The binder covers a surface built mostly from the target's strands, where acidic and basic side chains lie close together, and reaches across a short loop to a partly nonpolar stretch of helix. The target is a bacterial HPr domain-containing protein, and the binder is an antibody Fv.

Target sequence: MIEKEVDITNKVGLHARAASLLVEAAHKFRSRIWIEKDGQVADGKNIMSLLLLAADKGSSIKIRTKGSDAAEAVQTLVRLVKNKFGEE

Starting design: VH: EVQLVESGGGLVKPGGSLRLSCAASGFTISDYYMHWVRQTPEKRLEWVATISEGKGRTYFPDSVKGRFTISRDNAKNSLYLQMNSLRAEDTAVYYCARLLYDEEEPSAVGLDVWGQGTTVTVSS VL: DIVMTQTPLSLSVTPGQPASISCKSSQRLVQPIGITMLNWYLQKPGQSPQLLIYYASNRFSGVPDRFSGSGSGTDFTLKISRVEAEDVGVYYCMQQLGARVTFGGGTKVEIK

The predicted pose of the binder on its target:
């Protein structure tokens, strides 16, 4: 199990487009992926699960990965979040 | 062996302050969500503070928010509860507890380790 | 905050007989990942609480199989199939859906 904590800094947060990009990136990996915010846990490969998380700008989220490509998965997803999902 | 030991309880007047300590052994305290839970004289359990692993985000119920602060000292492997502006209703046995996460499914299991408790009495 | 209502307040049980404790939450306890965040604890006389059941129905390590949890939505039940003397104490349900935790009021179980 690998975990990294990252802050949501894009203006609109983990909304439909950002969540979709995260799910698309997550599906490239064989590892299982979880996103946690304030004790609530979502499946990183499930768009509806992520949207229920309601991670707005300023939220701190934890990304957890488990599997053969877990290290690459977590790094890729952290980079996506830190790059604000290509948004403002 | 995994163990939590609370200390620092006592008698205090309304409006006073008290600092509780919780010493952890057998595990690294900063790897876990840690809670303070109190038990009233009526035997009701009330959660009063949480600190997350890592960065140490904190959470409180409205009943103590603004009066209580939770912190930890990773070098001493210890958890603290600072209680200010104490009221009679804060009279309780205070427990620290560790939140266990499932290793296979990273989701909270429950409070698997509790200390023995330390008694706080708020009385004139 | 999520209100947890336990019934009954107390039970007096003949040894070897079953016991059932109800816990009702003011809202559903299902996480975005689909897991129900309902726990049961036992506090034996003179001891700290101990975890019995997690995810509404999973027995924690070392908990005898006479303890079973069930429920969905907002209604949860802890059953003890045959009460033994060591089961005496106060039982609490607890929700941990998010960061803010709440407990039920407790159910005292005694032997007649």
């Amino acid at each position: 199990m690998i975990e990294k904590e990252v802050d949501i800094t894009n203006k609109v947060g983990l909304h439909a487009r950002a969540a979709s990009l995260l799910v698309e990136a997550a599906h490239k990996f064989r590892s299982r992926i979880w996103i946690e915010k304030d004790g609530q846990v979502a499946d990183g490969k499930n768009i509806m699960s992520l949207l229920l998380l309601a991670a707005d700008k300023g939220s701190s989220i934890k990304i957890r990965t488990k599997g053969s490509d877990a290290a690459e998965a977590v790094q890729t997803l952290v980079r996506l979040v830190k790059n604000k999902f290509g948004e403002e | 062996e995994v163990q939590l030991v609370e200390s620092g309880g006592g008698l205090v007047k309304p409006g006073g302050s008290l600092r509780l300590s919780c010493a952890a052994s057998g595990f690294t305290i900063s790897d876990y969500y840690m809670h303070w839970v109190r038990q009233t004289p009526e035997k009701r359990l009330e959660w009063v503070a949480t600190i997350s692993e890592g960065k140490g985000r904190t959470y409180f119920p409205d009943s103590v928010k603004g009066r209580f602060t939770i912190s930890r000292d990773n070098a001493k492997n210890s958890l603290y509860l600072q209680m200010n502006s104490l009221r009679a209703e804060d009279t309780a046995v205070y427990y620290c507890a560790r939140l266990l996460y499932d290793e296979e499914e990273p989701s909270a299991v429950g409070l698997d380790v509790w200390g023995q408790g330390t008694t706080v009495t708020v009385s004139s | 905050d999520i209100v947890m209502t336990q019934t009954p307040l107390s039970l007096s049980v003949t040894p070897g007989q079953p016991a059932s404790i109800s816990c009702k939450s003011s809202q559903r306890l299902v996480q975005p990942i689909g897991i129900t965040m309902l726990n049961w604890y036992l506090q034996k006389p003179g001891q700290s609480p101990q975890l019995l059941i997690y995810y509404a129905s999973n027995r924690f390590s070392g908990v005898p199989d006479r303890f079973s949890g069930s429920g969905s939505g907002t209604d949860f039940t802890l059953k003890i199939s045959r009460v033994e003397a060591e089961d005496v104490g106060v039982y609490y349900c607890m929700q941990q859906l998010g960061a803010r935790v709440t407990f039920g009021g407790g159910t005292k179980v005694e032997i007649k």

Every structure and binding outcome here is predicted by computation, and none comes from an experiment. Residues are numbered sequentially along each chain, not by an antibody scheme. Each design is made from, and compared with, the best one so far, called the baseline.

Problem 1. What happens when light-chain Q31->H and P32->L are made together in CDR-L1?

Solution. The result is a large predicted loss. In the baseline, light-chain Q31 hydrogen-bonds to the backbone of target G39 and V41, while light-chain P32 rests against target Q40, A42 and L52. The new design cannot be placed reliably on the target, and the two substitutions cannot be judged separately.

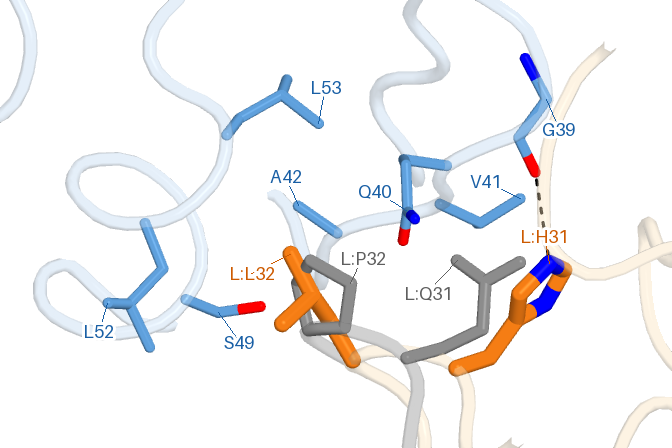
Light-chain Q31->H and P32->L near target G39, Q40, V41 and L52, with old side chains gray, new ones orange and target residues blue. Only one of the repeated predictions is pictured each time, with dashes for its possible hydrogen bonds; only those that persist from model to model count as bonds in the text.

Problem 2. How does a design with heavy-chain K55->R in CDR-H2 and P106->G in CDR-H3 fare?

Solution. It is more likely to bind, by the model, and becomes the baseline. The arginine keeps lysine's packing against target E5 and adds salt bridges to E5 and D7. The glycine gives up proline's packing on target M1, W34 and R64, but its neighbors adjust: heavy-chain E103 meets target M1, and heavy-chain Y101 moves its hydrogen bond from target E36 to R64. Either substitution could account for the gain.

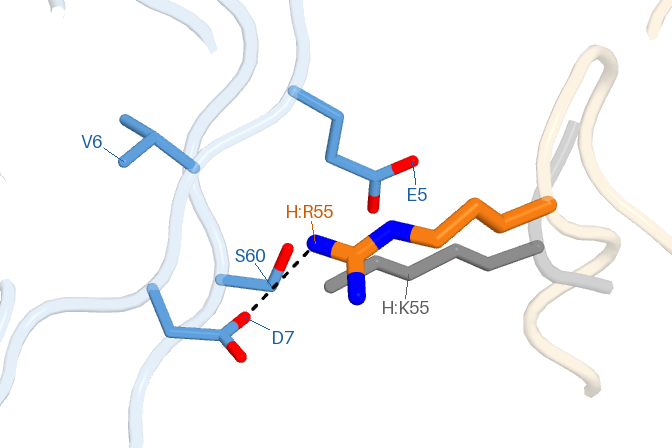
Heavy-chain K55->R beside target E5, V6, D7 and S60.

Problem 3. What does light-chain Q31->M do alone?

Solution. It is expected to hurt badly, and no dependable bound structure emerges. Methionine is close to glutamine in size but lacks the amide that bonds to the backbone of target G39 and V41, which suggests that filling the space is not enough.

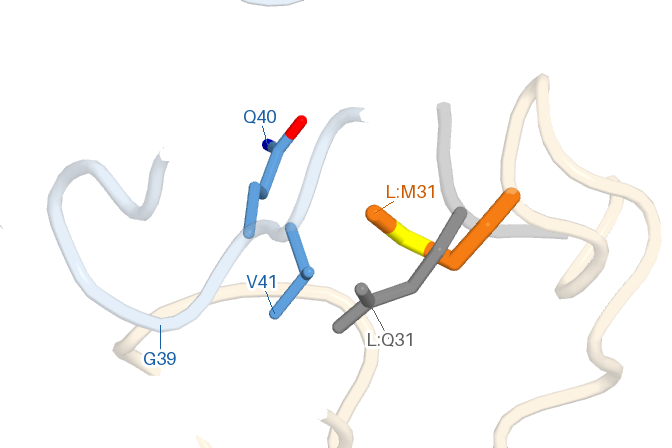
Light-chain Q31->M, overlaid on the baseline pose, with target G39, Q40 and V41.

Problem 4. What follows from heavy-chain A108->Y in CDR-H3?

Solution. A large predicted gain follows, and the tyrosine is carried forward. Alanine has no lasting contact with the target, whereas tyrosine lies against target E36 and hydrogen-bonds to both E36 and R64. Its ring probably spans a gap, delivering a hydroxyl that can donate to the acid and accept from the base. This apparently outweighs losses elsewhere, including the salt bridge from heavy-chain R57 to target E5.

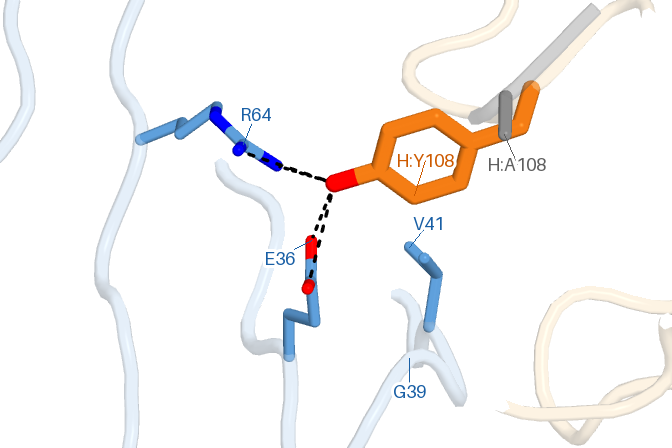
Heavy-chain A108->Y among target E36, G39, V41 and R64.

Problem 5. How do light-chain Q31->L and P32->I affect the complex?

Solution. They are predicted to destabilize it severely. The design has no trustworthy pose, so its contacts are unknown. Leucine cannot reproduce glutamine's hydrogen bond to target G39, and isoleucine lacks the ring with which proline constrains the loop, so either may contribute.

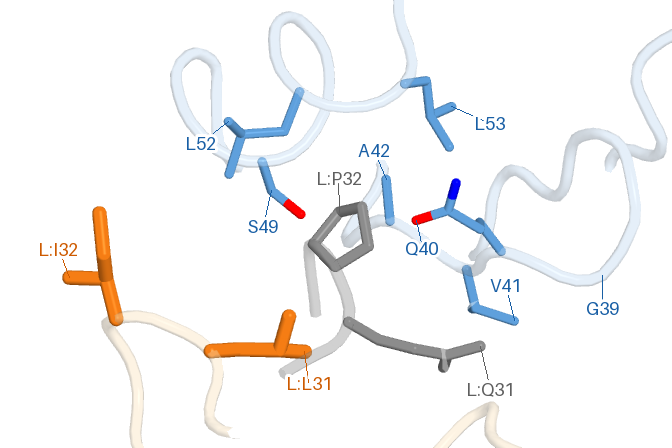
Light-chain Q31->L and P32->I, overlaid on the baseline pose, near target G39, Q40, S49 and L52.

Problem 6. What is the effect of heavy-chain R55->W together with E103->P in CDR-H3?

Solution. By the model, this design is far less likely to bind, and its position on the target is uncertain. The substitutions remove the charges that pair heavy-chain R55 with target E5 and D7, and heavy-chain E103 with target K66. Tryptophan's bulk or proline's stiffness could matter as well.

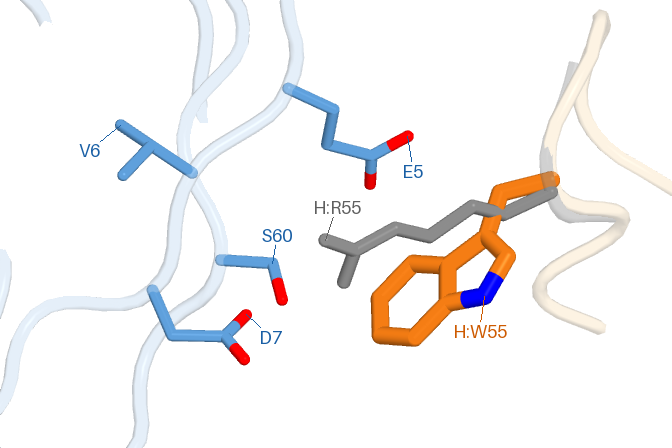
Heavy-chain R55->W, overlaid on the baseline pose, beside target E5, D7 and S60.

Problem 7. Does heavy-chain Y59->R in CDR-H2, with light-chain L97->T in CDR-L3, help or hurt?

Solution. The pair is expected to hurt. Tyrosine both packs against and hydrogen-bonds to target D38, and arginine replaces this with a salt bridge. Light-chain position 97 only grazes the target before and after. Other contacts shift in both directions, leaving the cause unclear, but a new salt bridge evidently does not guarantee a predicted gain.

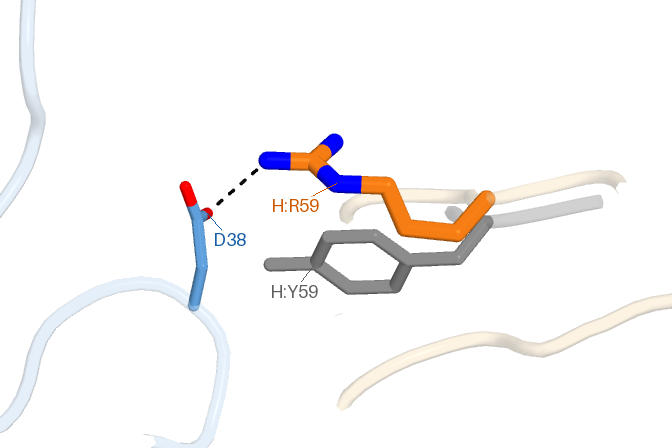
Heavy-chain Y59->R next to target D38.

Problem 8. What comes of combining heavy-chain E104->D in CDR-H3 with light-chain P32->L?

Solution. The combination is a predicted loss. Aspartate keeps the backbone hydrogen bond to target R32 and takes over the salt bridge to target K66 from heavy-chain E103. Leucine reaches target L53 in the helix but lacks proline's packing on Q40, V41 and S49. That altered fit is a plausible cause, though this design does not isolate it.

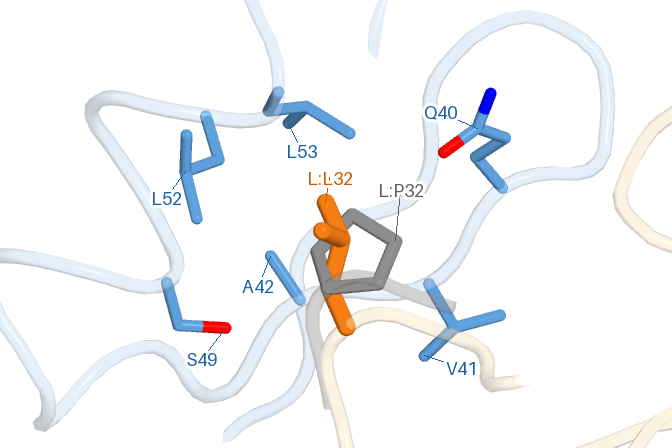
Light-chain P32->L with target Q40, V41, A42, S49, L52 and L53.

Problem 9. Where do heavy-chain R55->K and light-chain I33->Y, in CDR-L1, leave the design?

Solution. They leave it much less likely to bind, by the model, with no reliable pose. In the baseline, light-chain I33 lies against target V41, A42 and D43 and pairs its backbone with that of V41. A larger aromatic side chain might disrupt so close an approach, although the lysine is a second variable.

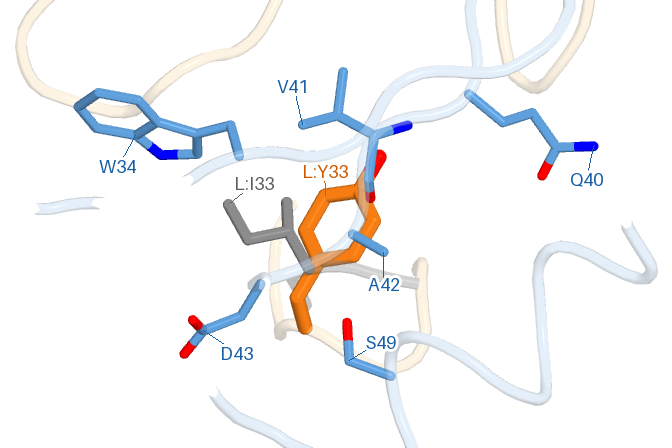
Light-chain I33->Y, overlaid on the baseline pose, near target W34, V41, A42 and D43.

Problem 10. What does light-chain P32->Y do by itself?

Solution. It is predicted to destabilize the complex. Proline nestles among target Q40, V41, A42, S49 and L52, and its backbone hydrogen-bonds to S49. Tyrosine loses that bond and merely brushes target R32, W34, V41 and S49, probably because it is too large for the niche.

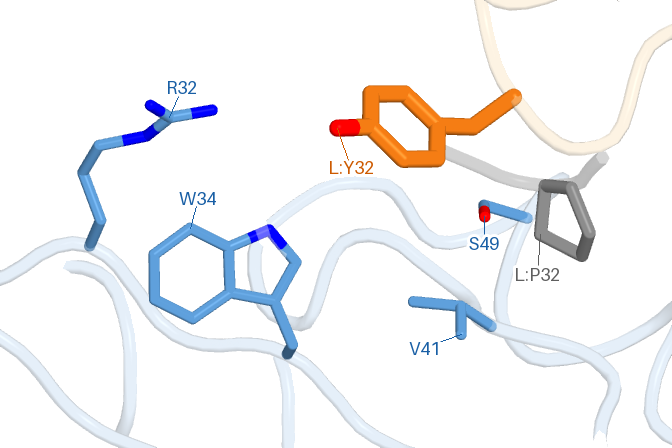
Light-chain P32->Y, with the old binder overlaid on the new pose, near target R32, W34, V41 and S49.

Problem 11. What if light-chain P32->Y is paired with heavy-chain Y33->K in CDR-H1?

Solution. The predicted loss is large, and the model finds no convincing arrangement of the complex. Besides the proline, this design removes the tyrosine that hydrogen-bonds to target E36. Lysine could in principle pair with that acid, but nothing here shows that it does.

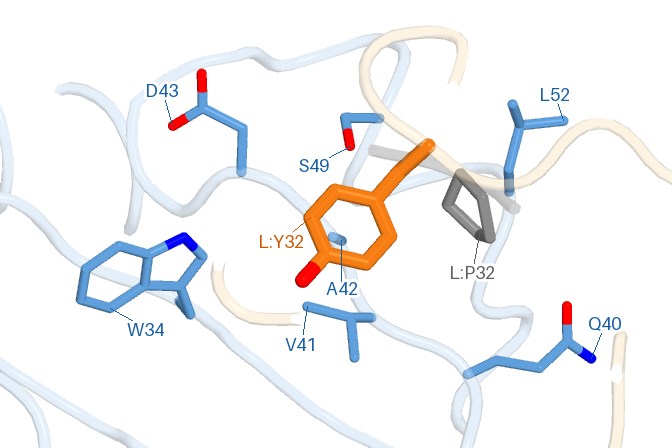
Light-chain P32->Y, overlaid on the baseline pose, among target Q40, V41, A42, S49 and L52.

Problem 12. How does heavy-chain Y33->I compare with the baseline?

Solution. This substitution is expected to hurt greatly. Isoleucine has no hydroxyl for target E36 and makes no persistent contact. Heavy-chain R55 and Y59 also lose their packing on target E5 and D38, respectively, so the tyrosine may help position CDR-H2.

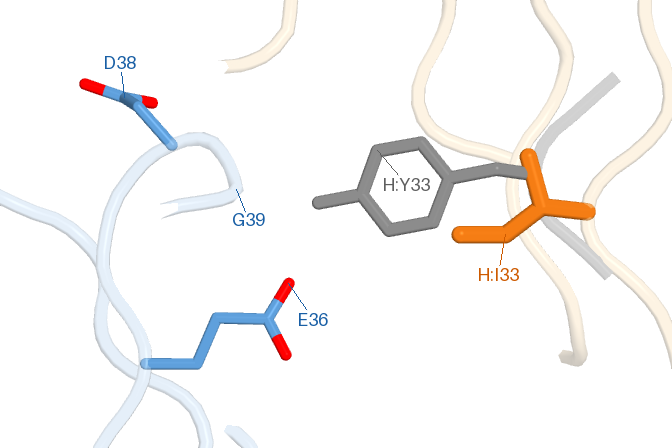
Heavy-chain Y33->I near target E36, D38 and G39.

Problem 13. What results from heavy-chain E53->Q in CDR-H2 and E104->M in CDR-H3?

Solution. Together they are predicted to destabilize the complex strongly, and the new contacts cannot be assigned. Heavy-chain E53 forms salt bridges with target K62 and R64, which neutral glutamine cannot do. Heavy-chain E104 bonds to target R32 through its backbone, so the charge at 53 is the more obvious suspect, though an unproven one.

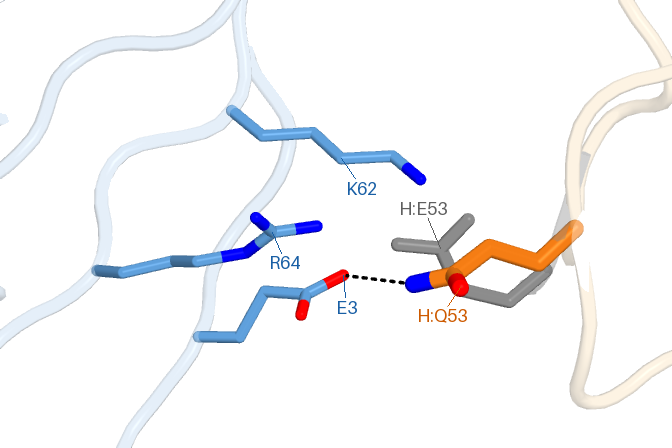
Heavy-chain E53->Q with target E3, K62 and R64.

Problem 14. What results from heavy-chain E53->D and R57->K, both in CDR-H2?

Solution. They are expected to help, and both join the baseline. The shorter aspartate retains the salt bridges to target K62 and R64 and no longer sits close to the like charge of E36, though it remains near E3. Lysine forms a salt bridge with target D38, which arginine only skims. Reduced repulsion, the new pairing, or both may explain the gain.

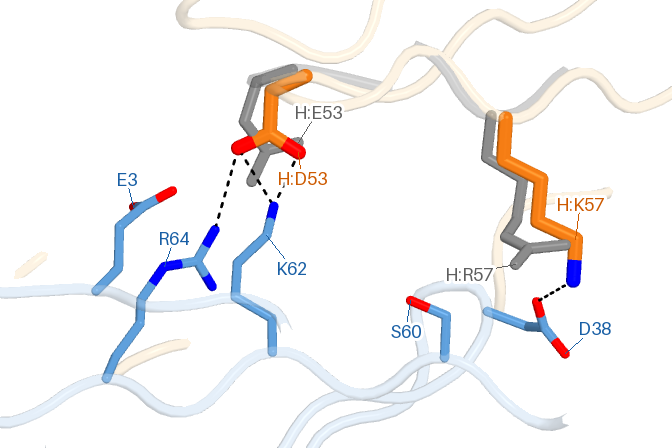
Heavy-chain E53->D and R57->K with target E3, D38, S60, K62 and R64.

Problem 15. How does the complex respond to heavy-chain Y33->E?

Solution. The outcome is a predicted loss. In this baseline the tyrosine hydrogen-bonds to target E36 and to the backbone of G39. Glutamate makes neither bond and puts a negative charge beside E36, where it is presumably repelled.

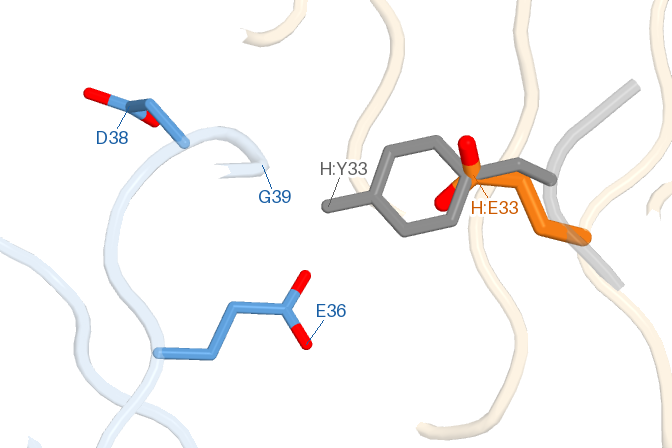
Heavy-chain Y33->E near target E36, D38 and G39.

Problem 16. What does heavy-chain R55->K do on its own?

Solution. Predicted binding is essentially unchanged, and the baseline keeps arginine. Lysine still lies against target E5 but drops the hydrogen bonds to E5 and S60 and the salt bridge to D7, so these seem to add little. Although the backgrounds differ, this hints that heavy-chain P106->G matters more in Problem 2, and light-chain I33->Y in Problem 9.

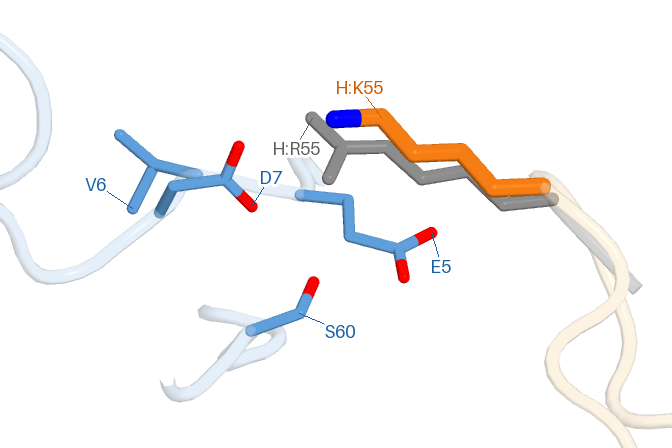
Heavy-chain R55->K beside target E5, V6, D7 and S60.

Problem 17. What is the effect of light-chain P32->E?

Solution. The design is less likely to bind, by the model. Glutamate still touches target S49 and L52 but loses Q40, V41 and A42, and light-chain I33 loses its backbone hydrogen bond to target V41. A flexible, charged residue seems ill suited both to this partly nonpolar niche and to holding the loop's shape.

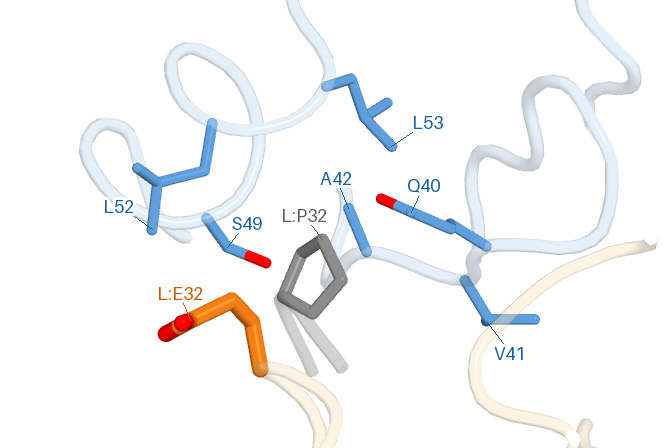
Light-chain P32->E among target Q40, V41, A42, S49 and L52.

Problem 18. How do heavy-chain E105->A in CDR-H3 and light-chain P32->V fare together?

Solution. They are expected to hurt. With alanine, the backbone hydrogen bond to target W34 disappears. Valine preserves packing on target A42, S49 and L52 but not on Q40 or V41, and the backbone bond between light-chain I33 and target V41 is again lost. The blame cannot be divided, but a small nonpolar residue does not reproduce proline's contacts here.

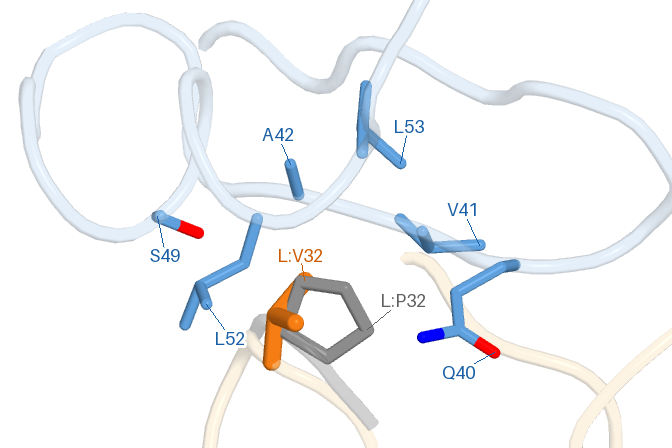
Light-chain P32->V among target Q40, V41, A42, S49 and L52.

The best design overall is that of Problem 14, a large predicted gain over the start, with a confidently modelled interface. It carries heavy-chain E53->D, K55->R, R57->K, P106->G and A108->Y, and its light chain is unchanged.

Final design: VH: EVQLVESGGGLVKPGGSLRLSCAASGFTISDYYMHWVRQTPEKRLEWVATISDGRGKTYFPDSVKGRFTISRDNAKNSLYLQMNSLRAEDTAVYYCARLLYDEEEGSYVGLDVWGQGTTVTVSS VL: DIVMTQTPLSLSVTPGQPASISCKSSQRLVQPIGITMLNWYLQKPGQSPQLLIYYASNRFSGVPDRFSGSGSGTDFTLKISRVEAEDVGVYYCMQQLGARVTFGGGTKVEIK

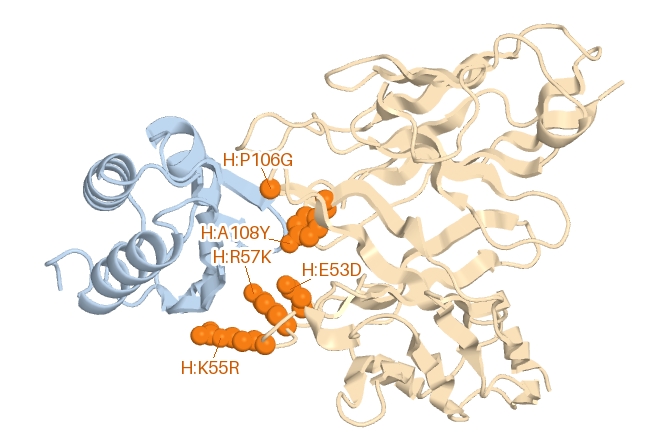
The whole final complex, with the target pale blue, the binder pale orange and side chains that differ from the start as orange spheres.

The predictions favor a binder that meets target E36 with tyrosines at heavy-chain 33 and 108, whose hydroxyls also reach the target's G39 backbone and R64, respectively. The tyrosine at 108 is the clearest single gain, and neither isoleucine nor glutamate can stand in at 33. Around this center they favor matched charges: a short acid at heavy-chain 53 for target K62 and R64, and lysine at heavy-chain 57, alongside tyrosine at 59, for target D38. These preferences, like that for glycine at heavy-chain 106, rest on paired substitutions. At heavy-chain 55, arginine and lysine serve about equally.

On the light chain, the predictions favor leaving CDR-L1 intact: glutamine at 31 to bond with the target's backbone, proline at 32 to fit between strand and helix, and probably isoleucine at 33 to lie along target V41. They disfavor replacing the side-chain hydrogen bonds of light-chain Q31 or heavy-chain Y33 with nonpolar bulk, placing an acid beside target E36, and exchanging light-chain P32 for a large or charged residue.